Side-chain choices for a nanobody against a bacterial DUF5679 protein

Target, a DUF5679 domain-containing protein: MAILNFPEFTRDSDEFWAAIPMQYREQILSNVFCSRCREAVEIVDYSDAIIKGDLLLKGKCATCGHDVARLVEGS

Starting nanobody: QVQLVETGGGLVQPGGSLRLSCTASGFSVGMADLHWVRQAPGKGLEWLSGINSFIDLTFYADSVKGRFTISRDNAKNTLYLQMNSLQPDDTAVYFCAKERVGFSGVTEYYWGQGTQVTVSS

Co-folded model of the target and the binder:
Amino acid sequence: MAILNFPEFTRDSDEFWAAIPMQYREQILSNVFCSRCREAVEIVDYSDAIIKGDLLLKGKCATCGHDVARLVEGS
Amino acid sequence: QVQLVETGGGLVQPGGSLRLSCTASGFSVGMADLHWVRQAPGKGLEWLSGINSFIDLTFYADSVKGRFTISRDNAKNTLYLQMNSLQPDDTAVYFCAKERVGFSGVTEYYWGQGTQVTVSS
């Protein structure tokens, strides 16, 4: 019998991000504050990482190119 | 569980200074999006300042820029608001707030109880 590998047991941030349904990923990517534009913007050119069980996205503001980040909390 | 407790409010003369503290439990201030907000008597909420710990950026409303400074002390798990050049229209209850975005992408806020600041001669 194969052992099932569920997302909640993975430490790979790319697998964690991909396990989030696409509509929620799209909402998360558009709910990122840009301090330069002073509004919510789309994040582009981003990387993902797991930090203490939460998902951190770091990248650039699609509008002005300034650094932005979004913490997505599991708890 | 997430809790926020504001302290440091009080009575101060016009032109004076005051430092507010927001002590957090249930999360690390160094790993959070945090804000200061105030509510003047009979008015709605006014956002003042925020800090994004992951890219080490602070931001301010135009009404307080240059007078107020947001900062944090990770060892004490505390957020601060240094307020200088206070005027009577800065009189309000001041709240700290923690922003949370879950995997649905919906933003939630956790609030403290607030601390009263009164600027009066």
């Amino acid at each position: 019998m194969a052992i099932l590998n569920f997302p909640e047991f993975t430490r790979d941030s790319d697998e964690f991000w991909a396990a989030i349904p696409m509509q929620y990923r799209e909402q998360i990517l558009s709910n990122v504050f840009c301090s330069r534009c002073r509004e919510a913007v789309e994040i582009v050119d981003y990387s993902d990482a797991i930090i203490k069980g939460d998902l951190l996205l770091k990248g650039k503001c699609a509008t002005c190119g300034h650094d932005v980040a979004r913490l997505v909390e599991g708890s | 569980q997430v809790q926020l407790v504001e302290t440091g409010g009080g009575l101060v003369q016009p032109g004076g200074s005051l430092r507010l503290s927001c002590t957090a439990s249930g999360f690390s201030v160094g790993m959070a999006d945090l804000h200061w907000v105030r509510q003047a008597p009979g008015k709605g909420l006014e956002w003042l300042s925020g800090i994004n710990s992951f890219i080490d950026l602070t931001f301010y409303a135009d009404s307080v820029k240059g007078r107020f400074t947001i900062s944090r002390d990770n060892a004490k798990n505390t957020l601060y608001l240094q307020m200088n050049s206070l005027q009577p229209d800065d009189t309000a209850v001041y709240f700290c707030a923690k922003e949370r975005v879950g995997f649905s992408g919906v933003t939630e806020y956790y609030w403290g109880q607030g601390t009263q600041v009164t600027v009066s001669s």

The binder's CDR1 lies against target I51 and K52, while CDR2 covers a surface including target F33, L56, V68 and L71. CDR3 reaches target F16 and I20 and runs along R70 to S75. Target R38, R70 and E73 form salt bridges with the binder. Numbering is sequential along each chain and follows no antibody scheme.

All structures and binding effects here are computed, not measured. Each trial mutates the parent, meaning the best design so far.

1. Is there any binding benefit from F103->I? In CDR3, F103 rests against target F16, I20, V72 and G74. Prediction: Yes, a benefit, and the mutation is kept. Isoleucine retains only target F16 and I20, and binder I55 and R100 also give up contacts. The smaller, branched side chain may fit this hydrophobic patch more comfortably, though the contacts alone do not explain the gain.

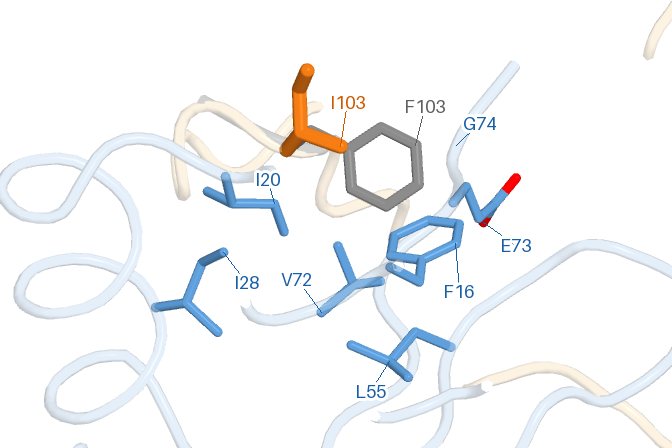
F103->I, with the old side chain gray, the new one orange, and target residues including F16, I20, V72 and G74 blue. Dashes in these pictures mark polar contacts in a single prediction; the discussion ignores those that don't recur across predictions.

2. Should R100->Q be considered a gain-of-binding variant? In CDR3, R100 lies along target E73 and forms a salt bridge with it. Prediction: No, it loses a great deal of binding. The variant cannot be placed reliably on the target. Glutamine is shorter and neutral, so it probably complements the glutamate less well.

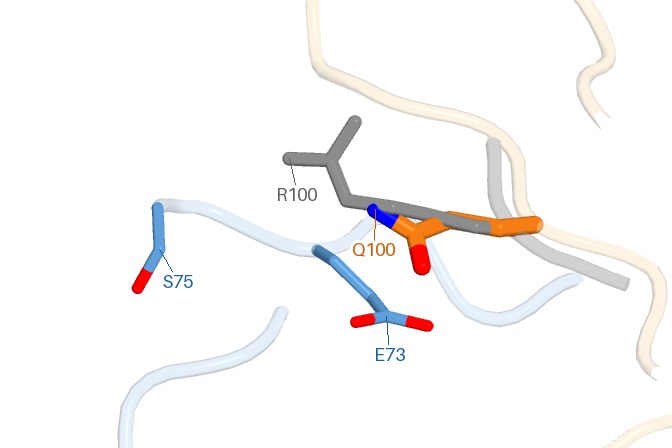
R100->Q beside target E73 and S75.

3. With V101->L, would the binder hold the target more firmly? V101 in CDR3 touches target R70 and pairs backbone to backbone with target E73. Prediction: No, less firmly. Leucine preserves both interactions and reaches target I28, while binder N52, E99 and T107 gain contacts. These additions leave the decline unexplained, although valine's β-branching may better suit an extended backbone.

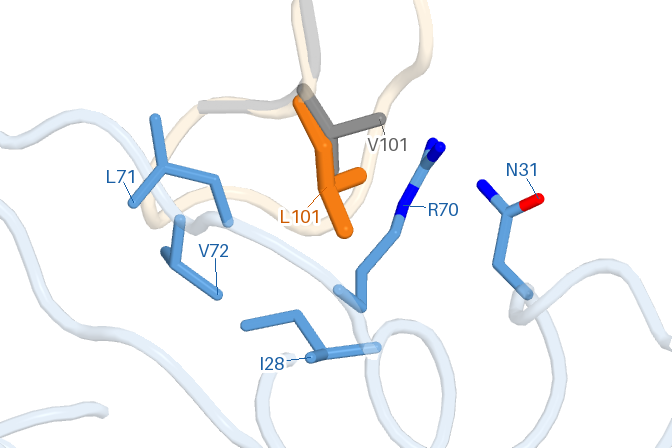
V101->L near target I28, N31 and R70.

4. What would you anticipate from M31->L? In the parent, this CDR1 methionine touches target I51. Prediction: An improvement in binding, so L31 joins I103 in the parent. Leucine meets both I51 and K52 of the target. Being less flexible, it may settle against their aliphatic portions at a lower entropic cost.

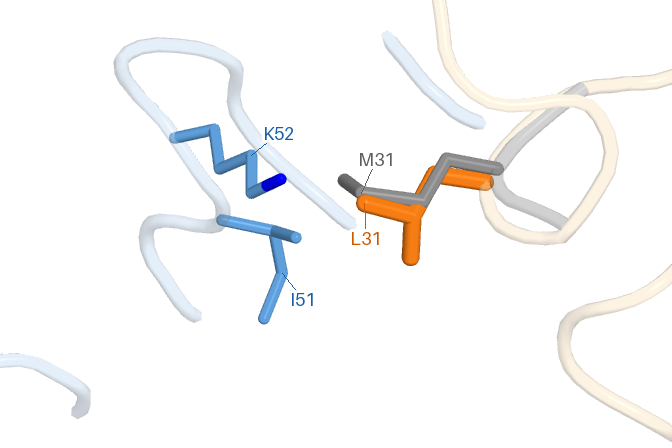
M31->L beside target I51 and K52.

5. Does G105->F bring any binding benefit? This CDR3 glycine hydrogen-bonds through its backbone to target N31. Prediction: None, it is a severe liability. No dependable bound arrangement emerges. The ring may lack room, or the loop may need backbone angles that favor glycine.

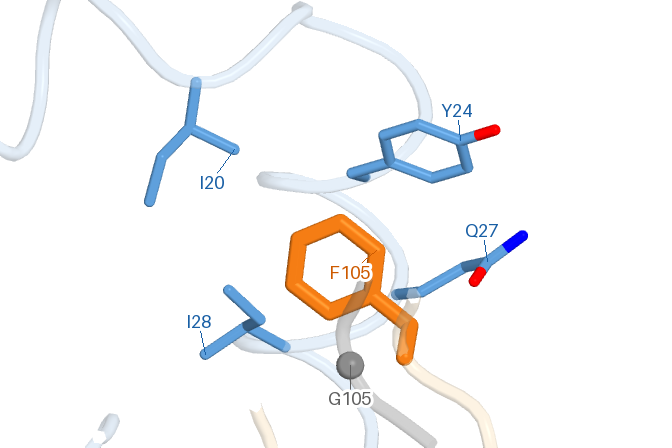
G105->F with target I20, Y24, Q27 and I28.

6. Does I55->W count as a gain of binding? I55 in CDR2 sits against target D67 and V68. Prediction: No, binding drops sharply. Tryptophan keeps those neighbors and adds target S35 and A69. Binder S28, F54 and L57 gain contacts too, but L31 loses target K52 and Y60 loses its backbone hydrogen bond to target R38. The bulky ring plausibly shifts how the whole binder sits.

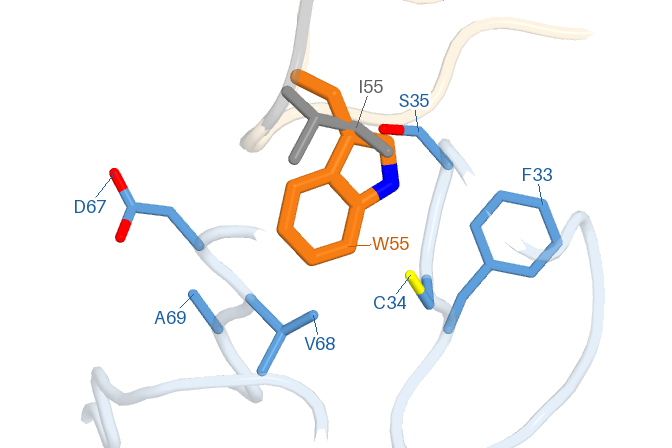
I55->W near target S35, D67, V68 and A69, with the old binder superposed on the new pose.

7. Would G102->D give a firmer hold? G102 in CDR3 only grazes target I28, V72 and E73. Prediction: No, a much weaker one. Aspartate engages them no further. Binder R100 gains a salt bridge to target E73, but the backbones of S104 and G105 lose their hydrogen bonds to target Q27 and N31. A side chain here seems to distort the loop.

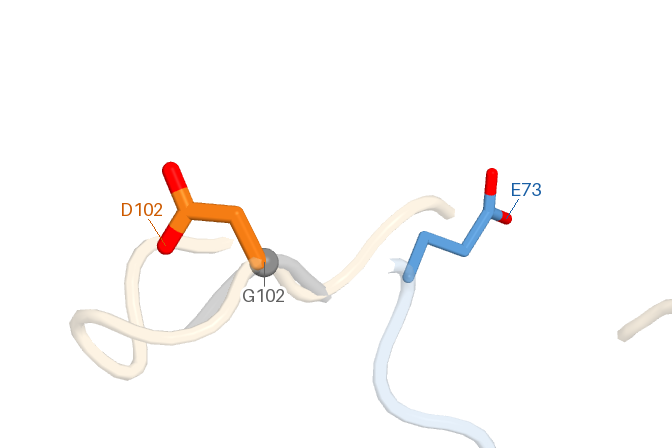
G102->D beside target E73.

8. If you try I55->R, what happens to binding? The parent's isoleucine contacts target D67 and V68. Prediction: A steep decline. Arginine finds no lasting partner, despite the nearby aspartate. Binder F54 trades target L56 and L71 for A69, and Y60 loses target R38, although S28 gains a hydrogen bond to target K52. As with tryptophan, a larger residue appears to unseat CDR2.

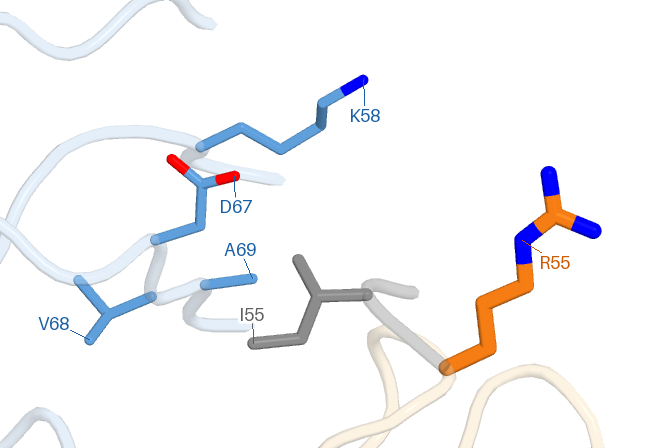
I55->R among target K58, D67, V68 and A69.

9. Is anything gained from N52->R? In the parent, N52 of CDR2 hydrogen-bonds to the backbone of target A69. Prediction: No, it is a major liability for binding. The variant's placement is uncertain, so its contacts cannot be read. Arginine is probably too long for a spot where a short amide reaches the target strand.

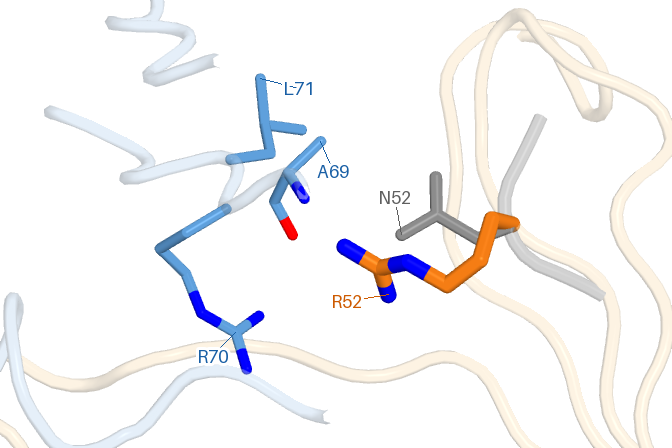
N52->R near target A69, R70 and L71, with the variant superposed on the parent's pose.

10. Is F59->M a gain-of-binding mutation? F59 in CDR2 leans on target F33 and S35. Prediction: No, it loses binding. Methionine keeps only target F33, and the hydrogen bond from binder Y60 to target R38 disappears. A flat, rigid ring likely covers this surface better than a flexible chain.

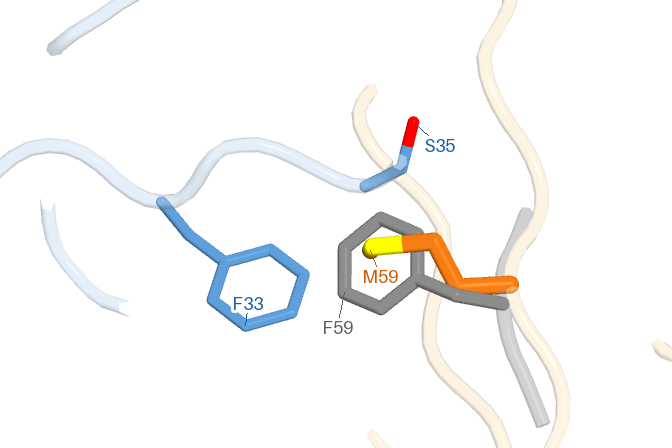
F59->M beside target F33 and S35.

11. Would the binder grip more firmly with L57->D? L57 in CDR2 makes only glancing contact with target S35 and D67. Prediction: Yes, far more firmly, and D57 is carried forward. Aspartate hydrogen-bonds to target S35 and H66. The gain probably comes from replacing an underused hydrophobic group with an acceptor suited to these polar neighbors.

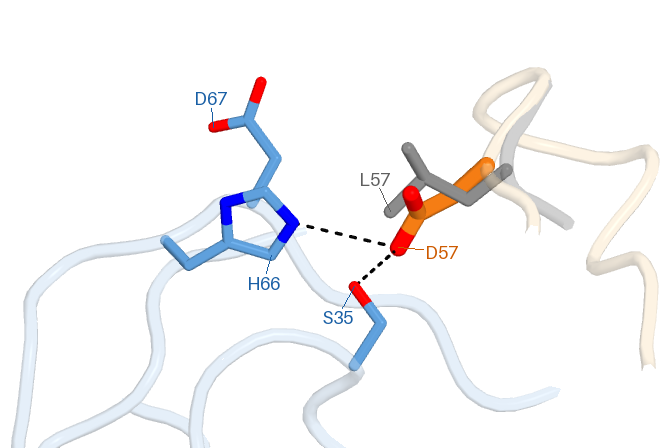
L57->D with target S35, H66 and D67.

12. What outcome would you expect from R100->S? Binder R100 now rests on target E73 and hydrogen-bonds to the backbone of target S75. Prediction: A decline in binding. Serine makes a hydrogen bond to target E73 but no longer reaches S75, apparently replacing only part of what arginine supplies.

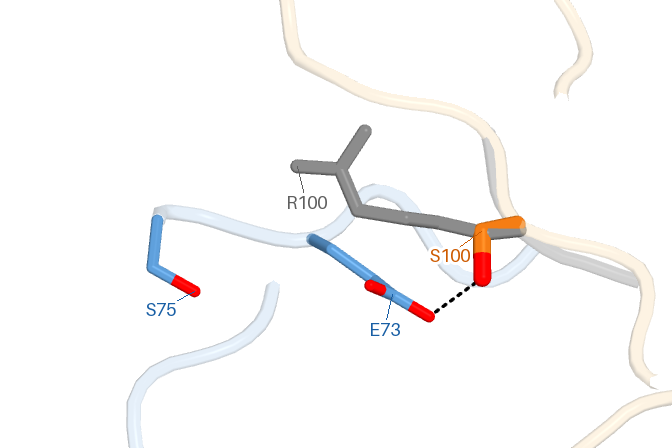
R100->S beside target E73 and S75.

13. Does binding benefit from R100->G? The parent's arginine again spans target E73 and S75. Prediction: No, it suffers badly. Glycine scarcely meets target E73. Together with glutamine and serine, this suggests that length and positive charge both matter here.

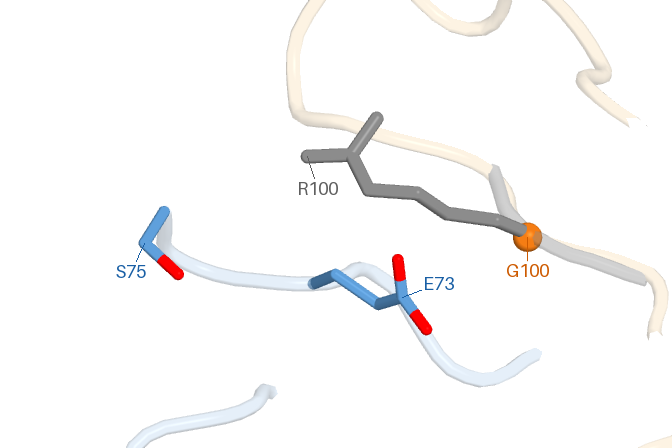
R100->G beside target E73 and S75.

14. Should G102->S be classed as a gain of binding? The glycine lies at the fringe of target I28, V72 and E73. Prediction: No, it loses binding. Serine remains just as peripheral. Binder R100 gains a salt bridge to target E73 and I103 reaches target V72, yet the backbone hydrogen bonds to target Q27 and N31 vanish again. Even a small side chain seems to disturb the loop.

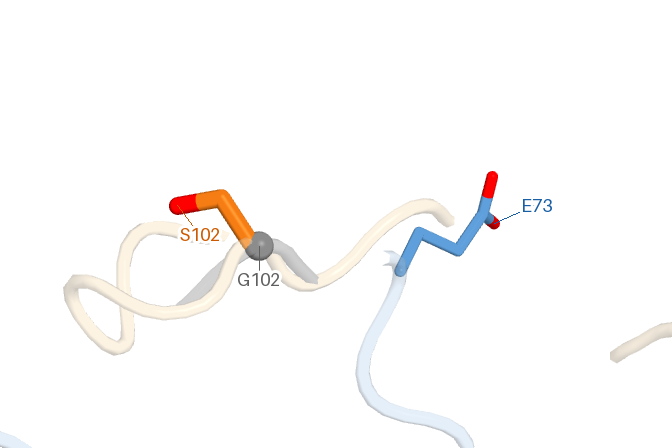
G102->S beside target E73.

15. Would V106->N tighten the hold? V106 in CDR3 just brushes target N31. Prediction: No, it holds about as firmly as before, and the parent stays. Asparagine skims target Q27 and N31, while binder S104 loses contact with target Y24. Neither residue at 106 engages the target much, which may explain the tolerance.

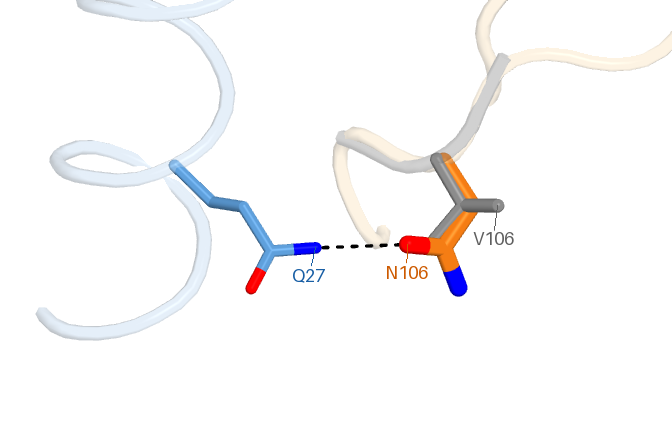
V106->N beside target Q27.

16. How would you expect binding to respond to G102->K? The glycine has only faint contact with target I28, V72 and E73. Prediction: A large decline. Lysine adds no firm contact. Binder R100 gains its salt bridge, but S104, G105 and T107 lose their hydrogen bonds to target Q27 or N31. Acidic, neutral and basic replacements all fare worse, pointing to loop geometry more than charge.

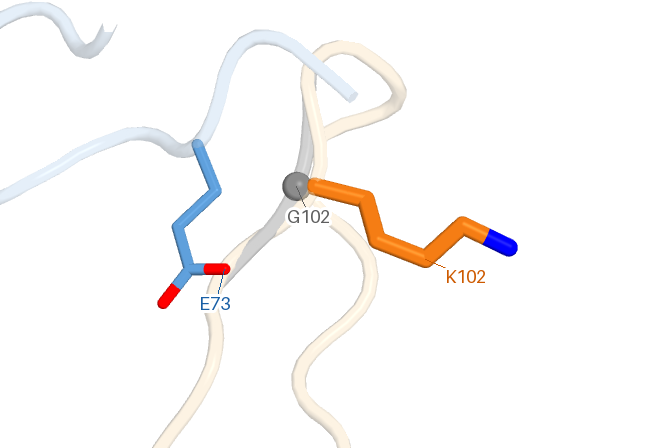
G102->K beside target E73.

17. Does S104->M offer any binding benefit? S104 in CDR3 touches target Y24, and its backbone hydrogen-bonds to target Q27. Prediction: No benefit, no harm, and the parent is retained. Methionine keeps the Y24 contact but loses the hydrogen bond. Its larger nonpolar surface may offset that loss.

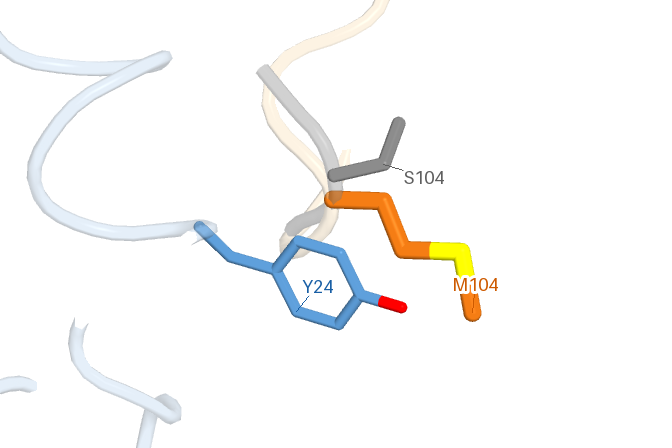
S104->M beside target Y24.

The best design overall is M31->L/L57->D/F103->I. It has a confidently modelled interface and is predicted to bind far better than the start.

Final sequence: QVQLVETGGGLVQPGGSLRLSCTASGFSVGLADLHWVRQAPGKGLEWLSGINSFIDDTFYADSVKGRFTISRDNAKNTLYLQMNSLQPDDTAVYFCAKERVGISGVTEYYWGQGTQVTVSS

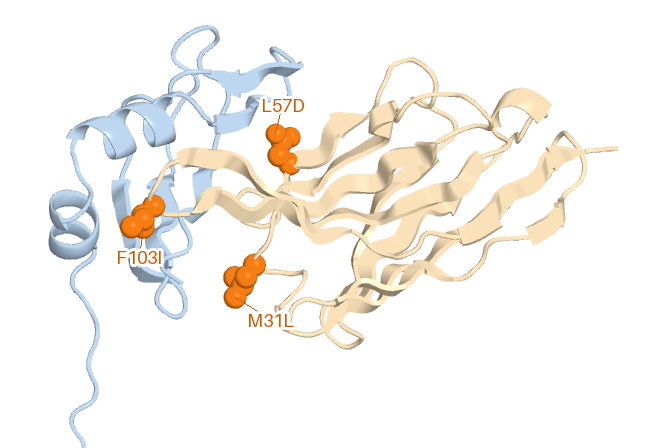
The final complex, with the target pale blue, the binder pale orange and the side chains of M31->L/L57->D/F103->I as orange spheres.

For this target, the predictions favor compact aliphatic residues at several positions: binder L31 against target I51 and K52, I55 against V68, V101 against R70, and I103 against F16 and I20. They also favor an aromatic ring at binder 59, a short amide at 52, arginine at 100, and especially aspartate at 57, facing target S35 and H66.

The modelled interface also rests on residues never varied here. Binder F54 covers target L56 and L71, and salt bridges join binder D33 and E99 to target R70, D62 to target R38, and K98 to target E73.

Binder positions 104 and 106 each tolerate the one mutation tried. The predictions argue against replacing the glycines at 102 and 105, shortening 100, or enlarging 52, 55 or 101, even when the larger side chain touches more of the target.